# A minibinder for a thioredoxin family protein

The target is a thioredoxin family protein from Nocardioides humi.

Target sequence: MSRGVRSATDRDFADLVLGAATPVLVCFHRGAPAADELDVLARDLPWLTCVRIDMDRWPRTAASYRVTEAPTLVLFQRGAPVLTLAAGQQPTLVRRTVEALAPRP

Starting binder: MPRDFDRLQEAIKIMNELYKEADNPEGAEKIDKLLDLFERIMRRVAEANEGESDEEEEIRLRMLLELLLMIMERFLEEIEAERERDQ

Computed backbone of the complex, before any changes:
């Protein structure tokens, strides 16, 4: 059953993100999920797998990708990070950039 | 394409700064045109990844991205200089 956004941990990140056949947009967040933008992207770009991970609870994944600020979006393709979008970026820029790099199949 | 995607991240950072600093219709229009060019470059990168890209296409895409970065950096410098004078 398809849902909008899934939550990851340090333990399952590899299976959810690195093992995915489709592009994965990951939101590294702190505290309560600030997921309005990610939820919108997940609905508007249904070919895109969207994942969130709490970097305070699961700091090893964030450290591995040198993510230090929250929220930070990282687009993964074929197991590799291809784009990092730091906090405070304009929603239109975020959407157009992600859509251009991970276009509809 | 680690090299090309690193430069894409820098371009996005600068573009976001342009969005924050531009406060007039002329600036907004220029930003929209830069974003259109950026989007075209990104689509060609995505297409090259699906097909087998050759060395010439990779070089062309790398050059286009550097040109875009130069244009955006100059525009940001213009906006910042304008702001310093107005303060």

All structures and effects on binding here are computed, not measured, and reflect how a structure prediction model judges the interface.

## Along the binder's first two helices

What do D36S and N49W do together in helix 2? The variant is expected to be a weaker binder, so the start remains the working design. D36 forms a salt bridge with the target's R96, and N49 grazes the target's R78. Lost charge or added bulk could be responsible, but the variant cannot be placed reliably on the target.

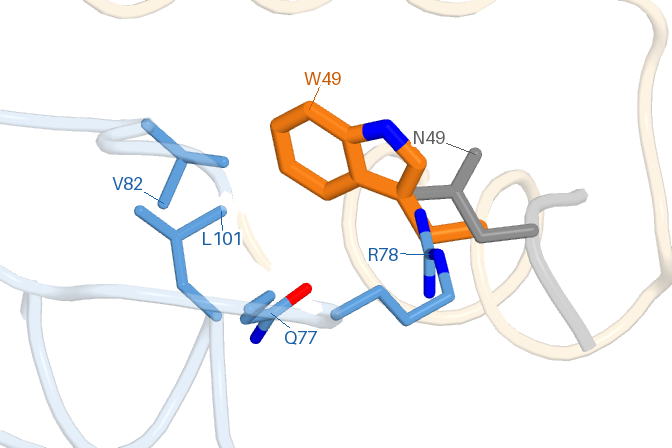
N49W beside target residues Q77, R78, V82 and L101, with the old side chain gray, the new one orange and the target blue. These views use one predicted model apiece and draw its polar contacts as dashes; some don't hold up in repeat predictions, and the text doesn't count them.

How about G27I, also in helix 2? A weaker binder is expected, and glycine stays. G27 has no steady target contact and the variant's placement is uncertain, so contacts do not explain this result.

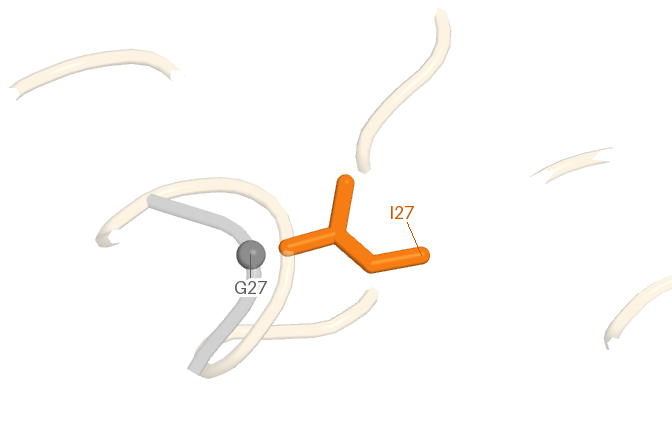
G27I laid onto the earlier pose, with no target residue close enough to draw.

What follows from I12E, K13Q and M15F in helix 1, with L35A in helix 2? This step is expected to give a weaker binder and is dropped. I12 lies against the target's L83, L85, L93 and T97, M15 against its L93, and L35 against its R96, while K13 has no steady partner. No dependable complex emerges. A charge in that largely nonpolar patch is a plausible cost, though it is not tested alone.

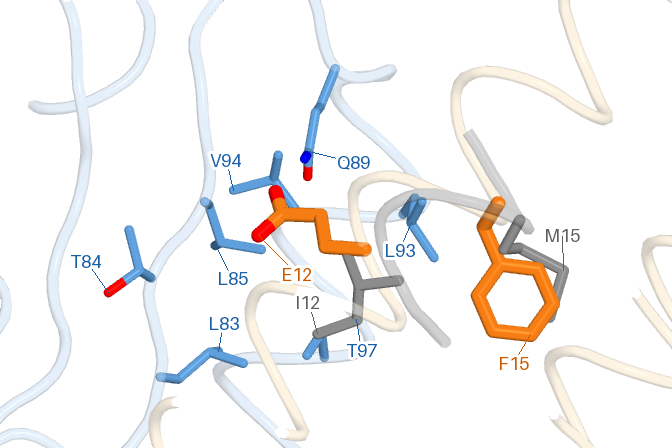
I12E and M15F laid onto the earlier pose, near target residues including L83, L85, L93 and T97.

And L8A, I12V and K20A in helix 1, with M42D in helix 2? The expectation is a weaker binder, and none is kept. L8 and K20 only brush the target's L101 and Q90, respectively, whereas M42 rests on its T97, A100 and L101. Trimming I12 while putting a charge at 42 may erode the hydrophobic contact, but the new arrangement is too uncertain to tell.

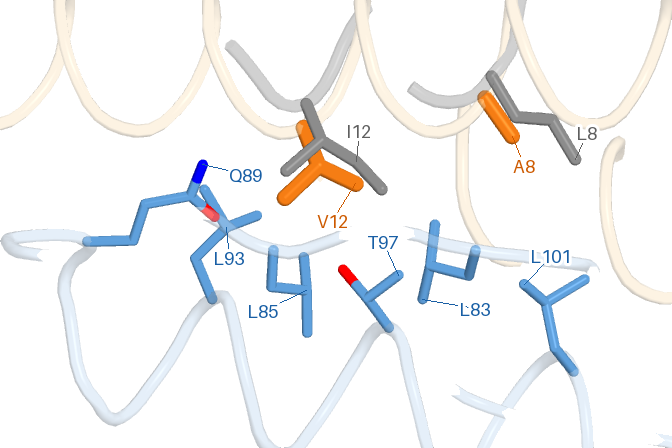
I12V and L8A laid onto the earlier pose, near target residues including L83, L85, T97 and L101.

What does L35F do by itself in helix 2? It is expected to make a stronger binder and enters the working design. Leucine touches only the target's R96; phenylalanine keeps that contact and reaches its L93 too, suggesting that the broad ring covers this helix better. Elsewhere, the binder's N49 gains a backbone hydrogen bond to the target's R78.

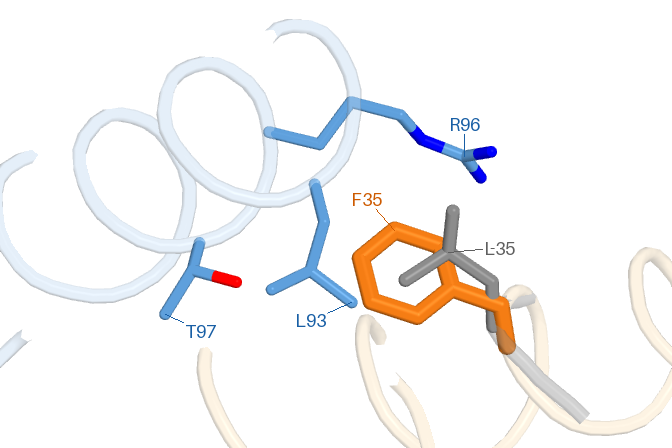
L35F with target residues L93, R96 and T97.

What if Q9F and N16E in helix 1 accompany M42L and A46S in helix 2? A much weaker binder is expected, so all are discarded. Q9 and N16 hydrogen-bond to the target's backbone at T84 and Q90, respectively, and M42 and A46 both meet its L101. Neither a phenylalanine nor a glutamate side chain normally donates such bonds, which may matter, although the model offers no trustworthy arrangement to check.

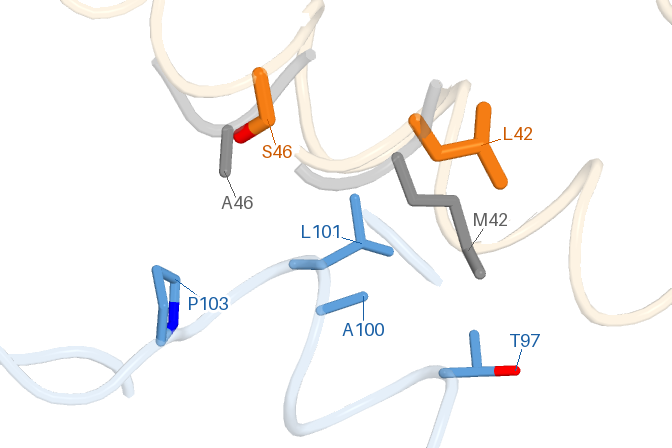
M42L and A46S laid onto the earlier pose, with target residues T97, A100, L101 and P103.

How does I12V fare alone in helix 1? This design is expected to be a stronger binder and is carried forward. Isoleucine presses against the target's L83, L85 and T97, while the shorter valine only skims these and its Q89 and L93. Lighter contact does not readily explain the gain, but the step shows that a losing combination can hide a useful mutation.

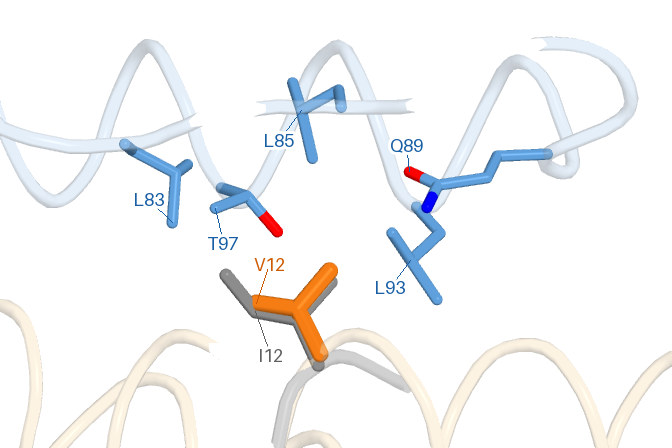
I12V among target residues L83, L85, Q89, L93 and T97.

## Around the target's Q77 to V82

What comes of P2D, in the binder's opening loop? It is expected to yield a weaker binder, so proline remains. P2 sits against the target's Q77, A80 and V82, whereas aspartate finds no lasting partner. A new hydrogen bond from the binder's N49 to the target's Q77 apparently fails to compensate.

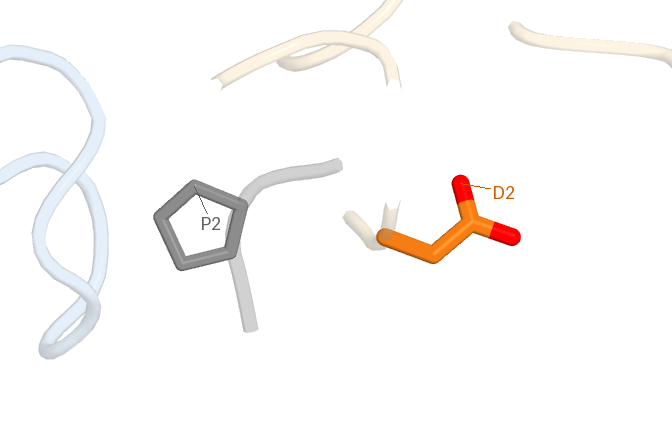
P2D with the old binder laid onto the new pose and no target residue close enough to draw.

What about E50A in helix 2? A stronger binder is expected, and the mutation is kept. Glutamate grazes the target's R78, and alanine grazes both its Q77 and R78, while the binder's P2 loses contact with the target's V82. These contacts give no clear reason for the gain.

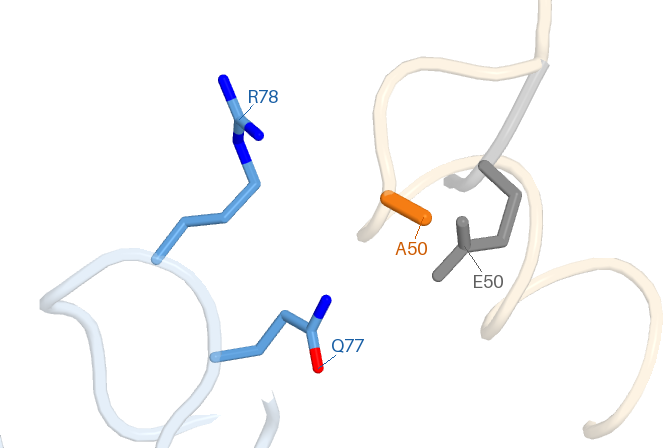
E50A with target residues Q77 and R78.

Does F5Y in helix 1 make a difference? The variant is expected to be a weaker binder and is set aside. Either ring lies on the target's V82. The binder's Q9 gains contact with the target's L83, but L8 and V45 both come away from the target's L101, which may be the greater cost.

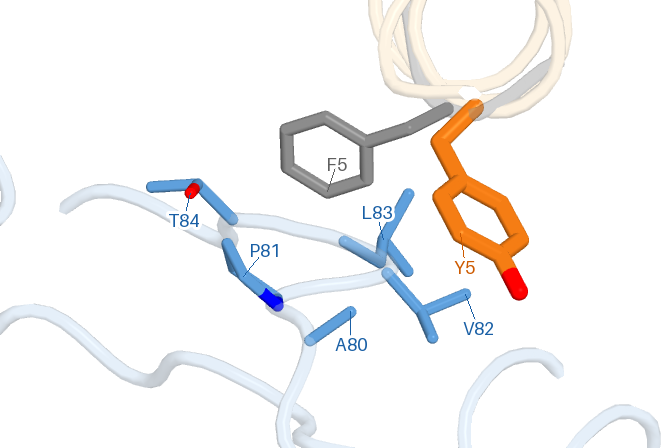
F5Y beside target residues A80 through T84.

Where does N49S in helix 2 lead? To what is expected to be a much weaker binder, so asparagine stays. N49 rests against the target's Q77; S49 instead makes a backbone hydrogen bond to its R78. The binder's L8 also leaves the target's L101, so lost packing may outweigh the bond.

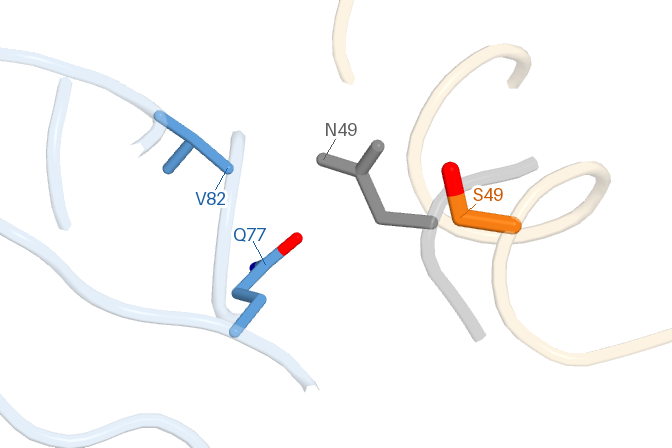
N49S with target residues Q77 and V82.

And F5L, back in helix 1? This step is expected to produce a much weaker binder and is not kept. Leucine still meets the target's V82, but the binder's A46 loses the target's P103. A flat ring may seat the binder better than a branched chain, though the contacts hardly account for so large a drop.

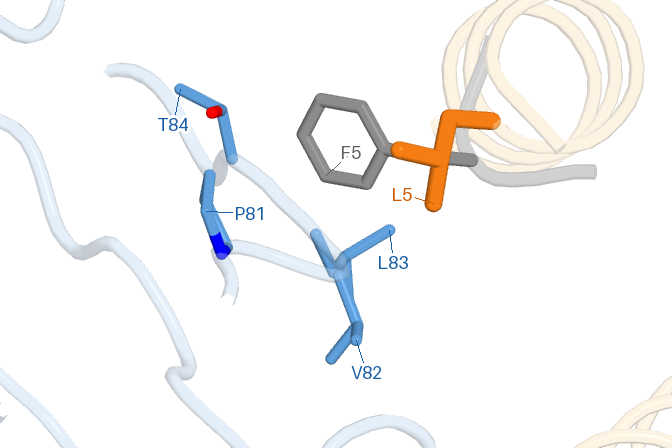
F5L beside target residues P81 through T84.

## Across the target's strand and helix

What happens with F5Y, Q9N and K20D in helix 1, plus D32E in helix 2? Together they are expected to make a stronger binder, which becomes the working design. Y5 stays on the target's V82. Where Q9 hydrogen-bonds to the target's backbone at T84, N9 bonds at both V82 and T84 and touches L83. D20 turns a glancing contact with the target's Q90 into a hydrogen bond, and the longer E32 forms a salt bridge with the target's R96 that D32 lacks. Since F5Y alone is unfavorable, the polar contacts probably help, but none can be singled out.

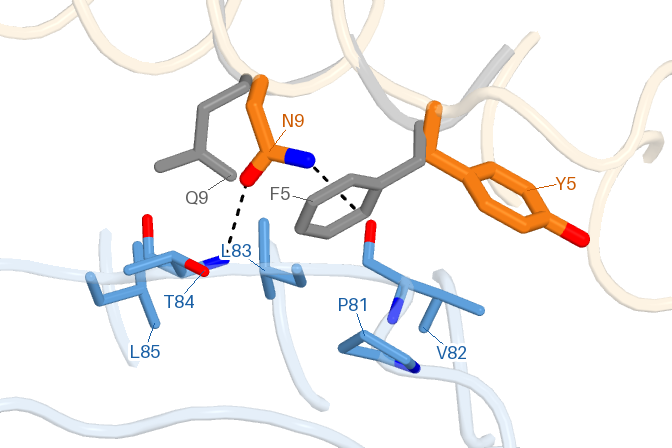
Q9N and F5Y beside target residues P81 through L85.

How does N9F in helix 1 turn out? A much weaker binder is expected, and the mutation is dropped. Phenylalanine cannot reproduce asparagine's hydrogen bonds to the target's V82 and T84, and its bulk may crowd that strand. This is inference, as the model settles on no convincing complex.

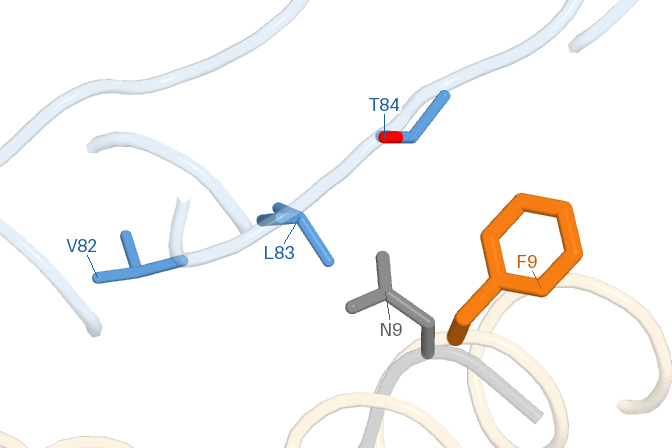
N9F with target residues V82, L83 and T84.

What of N9G in helix 1, paired with E47A in helix 2? The pair is expected to give a stronger binder, and both are kept. Glycine gives up asparagine's hydrogen bonds and just brushes the target's L83, T84 and L85; position 47 has no steady contact either way. The binder's V12 trades the target's L83 for its L85, L93 and T97, while Y19 loses the target's L93 and D36 its salt bridge to the target's R96. Less bulk at 9 may let helix 1 settle differently, though neither mutation is isolated.

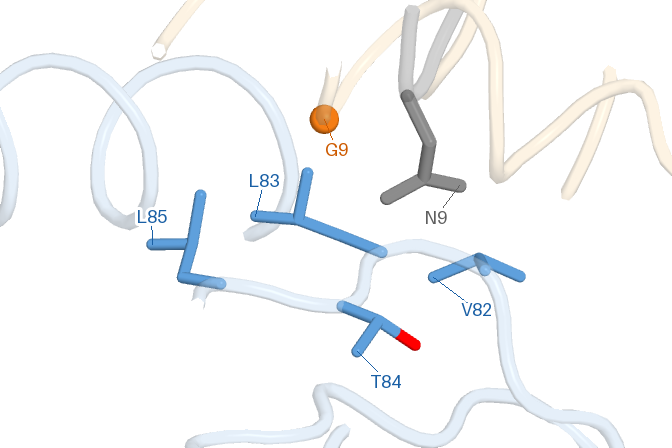
N9G beside target residues V82 through L85.

What does L8F do in helix 1? It is expected to make a weaker binder, so leucine stays. Both side chains meet the target's L101. The binder's Y19 and D36 regain their contacts and V12 reaches the target's Q89, but V12 and M15 lose the target's L93, and N49 loses the target's V82. The larger ring may disturb the packing around it.

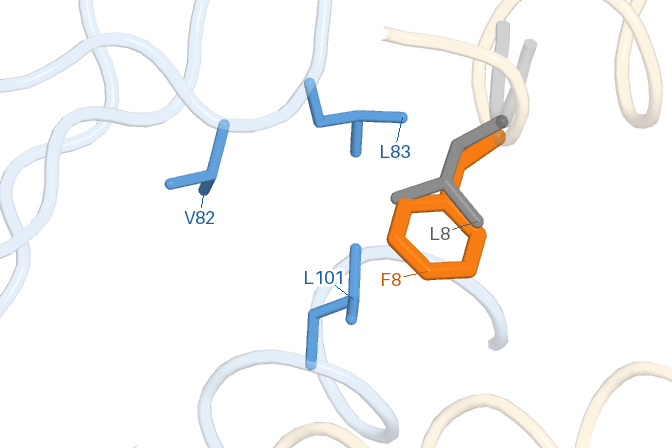
L8F with target residues V82, L83 and L101.

## The interface as a whole

The best design carries F5Y, Q9G, I12V, K20D, D32E, L35F, E47A and E50A, and is expected to be a much stronger binder than the start.

Its sequence: MPRDYDRLGEAVKIMNELYDEADNPEGAEKIEKLFDLFERIMRRVAAANAGESDEEEEIRLRMLLELLLMIMERFLEEIEAERERDQ

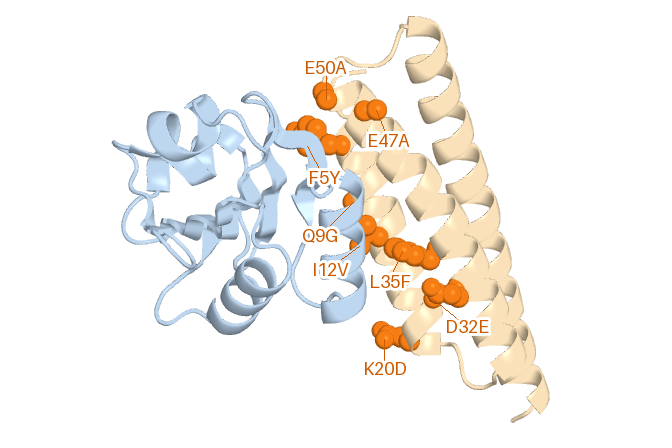
The final complex, with the target pale blue, the binder pale orange and side chains that differ from the start as orange spheres.

What does this target want from a binder? The predictions favor nonpolar cover for the target's L85, L93, T97, A100 and L101, supplied by the binder's L8, V12, M15, M42, V45 and A46, with an aromatic ring at 35. Polar binder residues border this patch: N16 bonds to the target's backbone at G88 and Q90, D20 bonds to its Q90, E32 pairs with its R96, and N49 lies against its Q77 and V82.

They also favor an aromatic side chain at binder position 5, proline at 2, alanine at 50 and, on evidence from combined mutations, a small residue at 9. They argue against phenylalanine at 8 or 9, leucine at 5, isoleucine at 27 and serine at 49. Acidic residues at 12 or 42 look unpromising too, though they are only tried alongside other changes.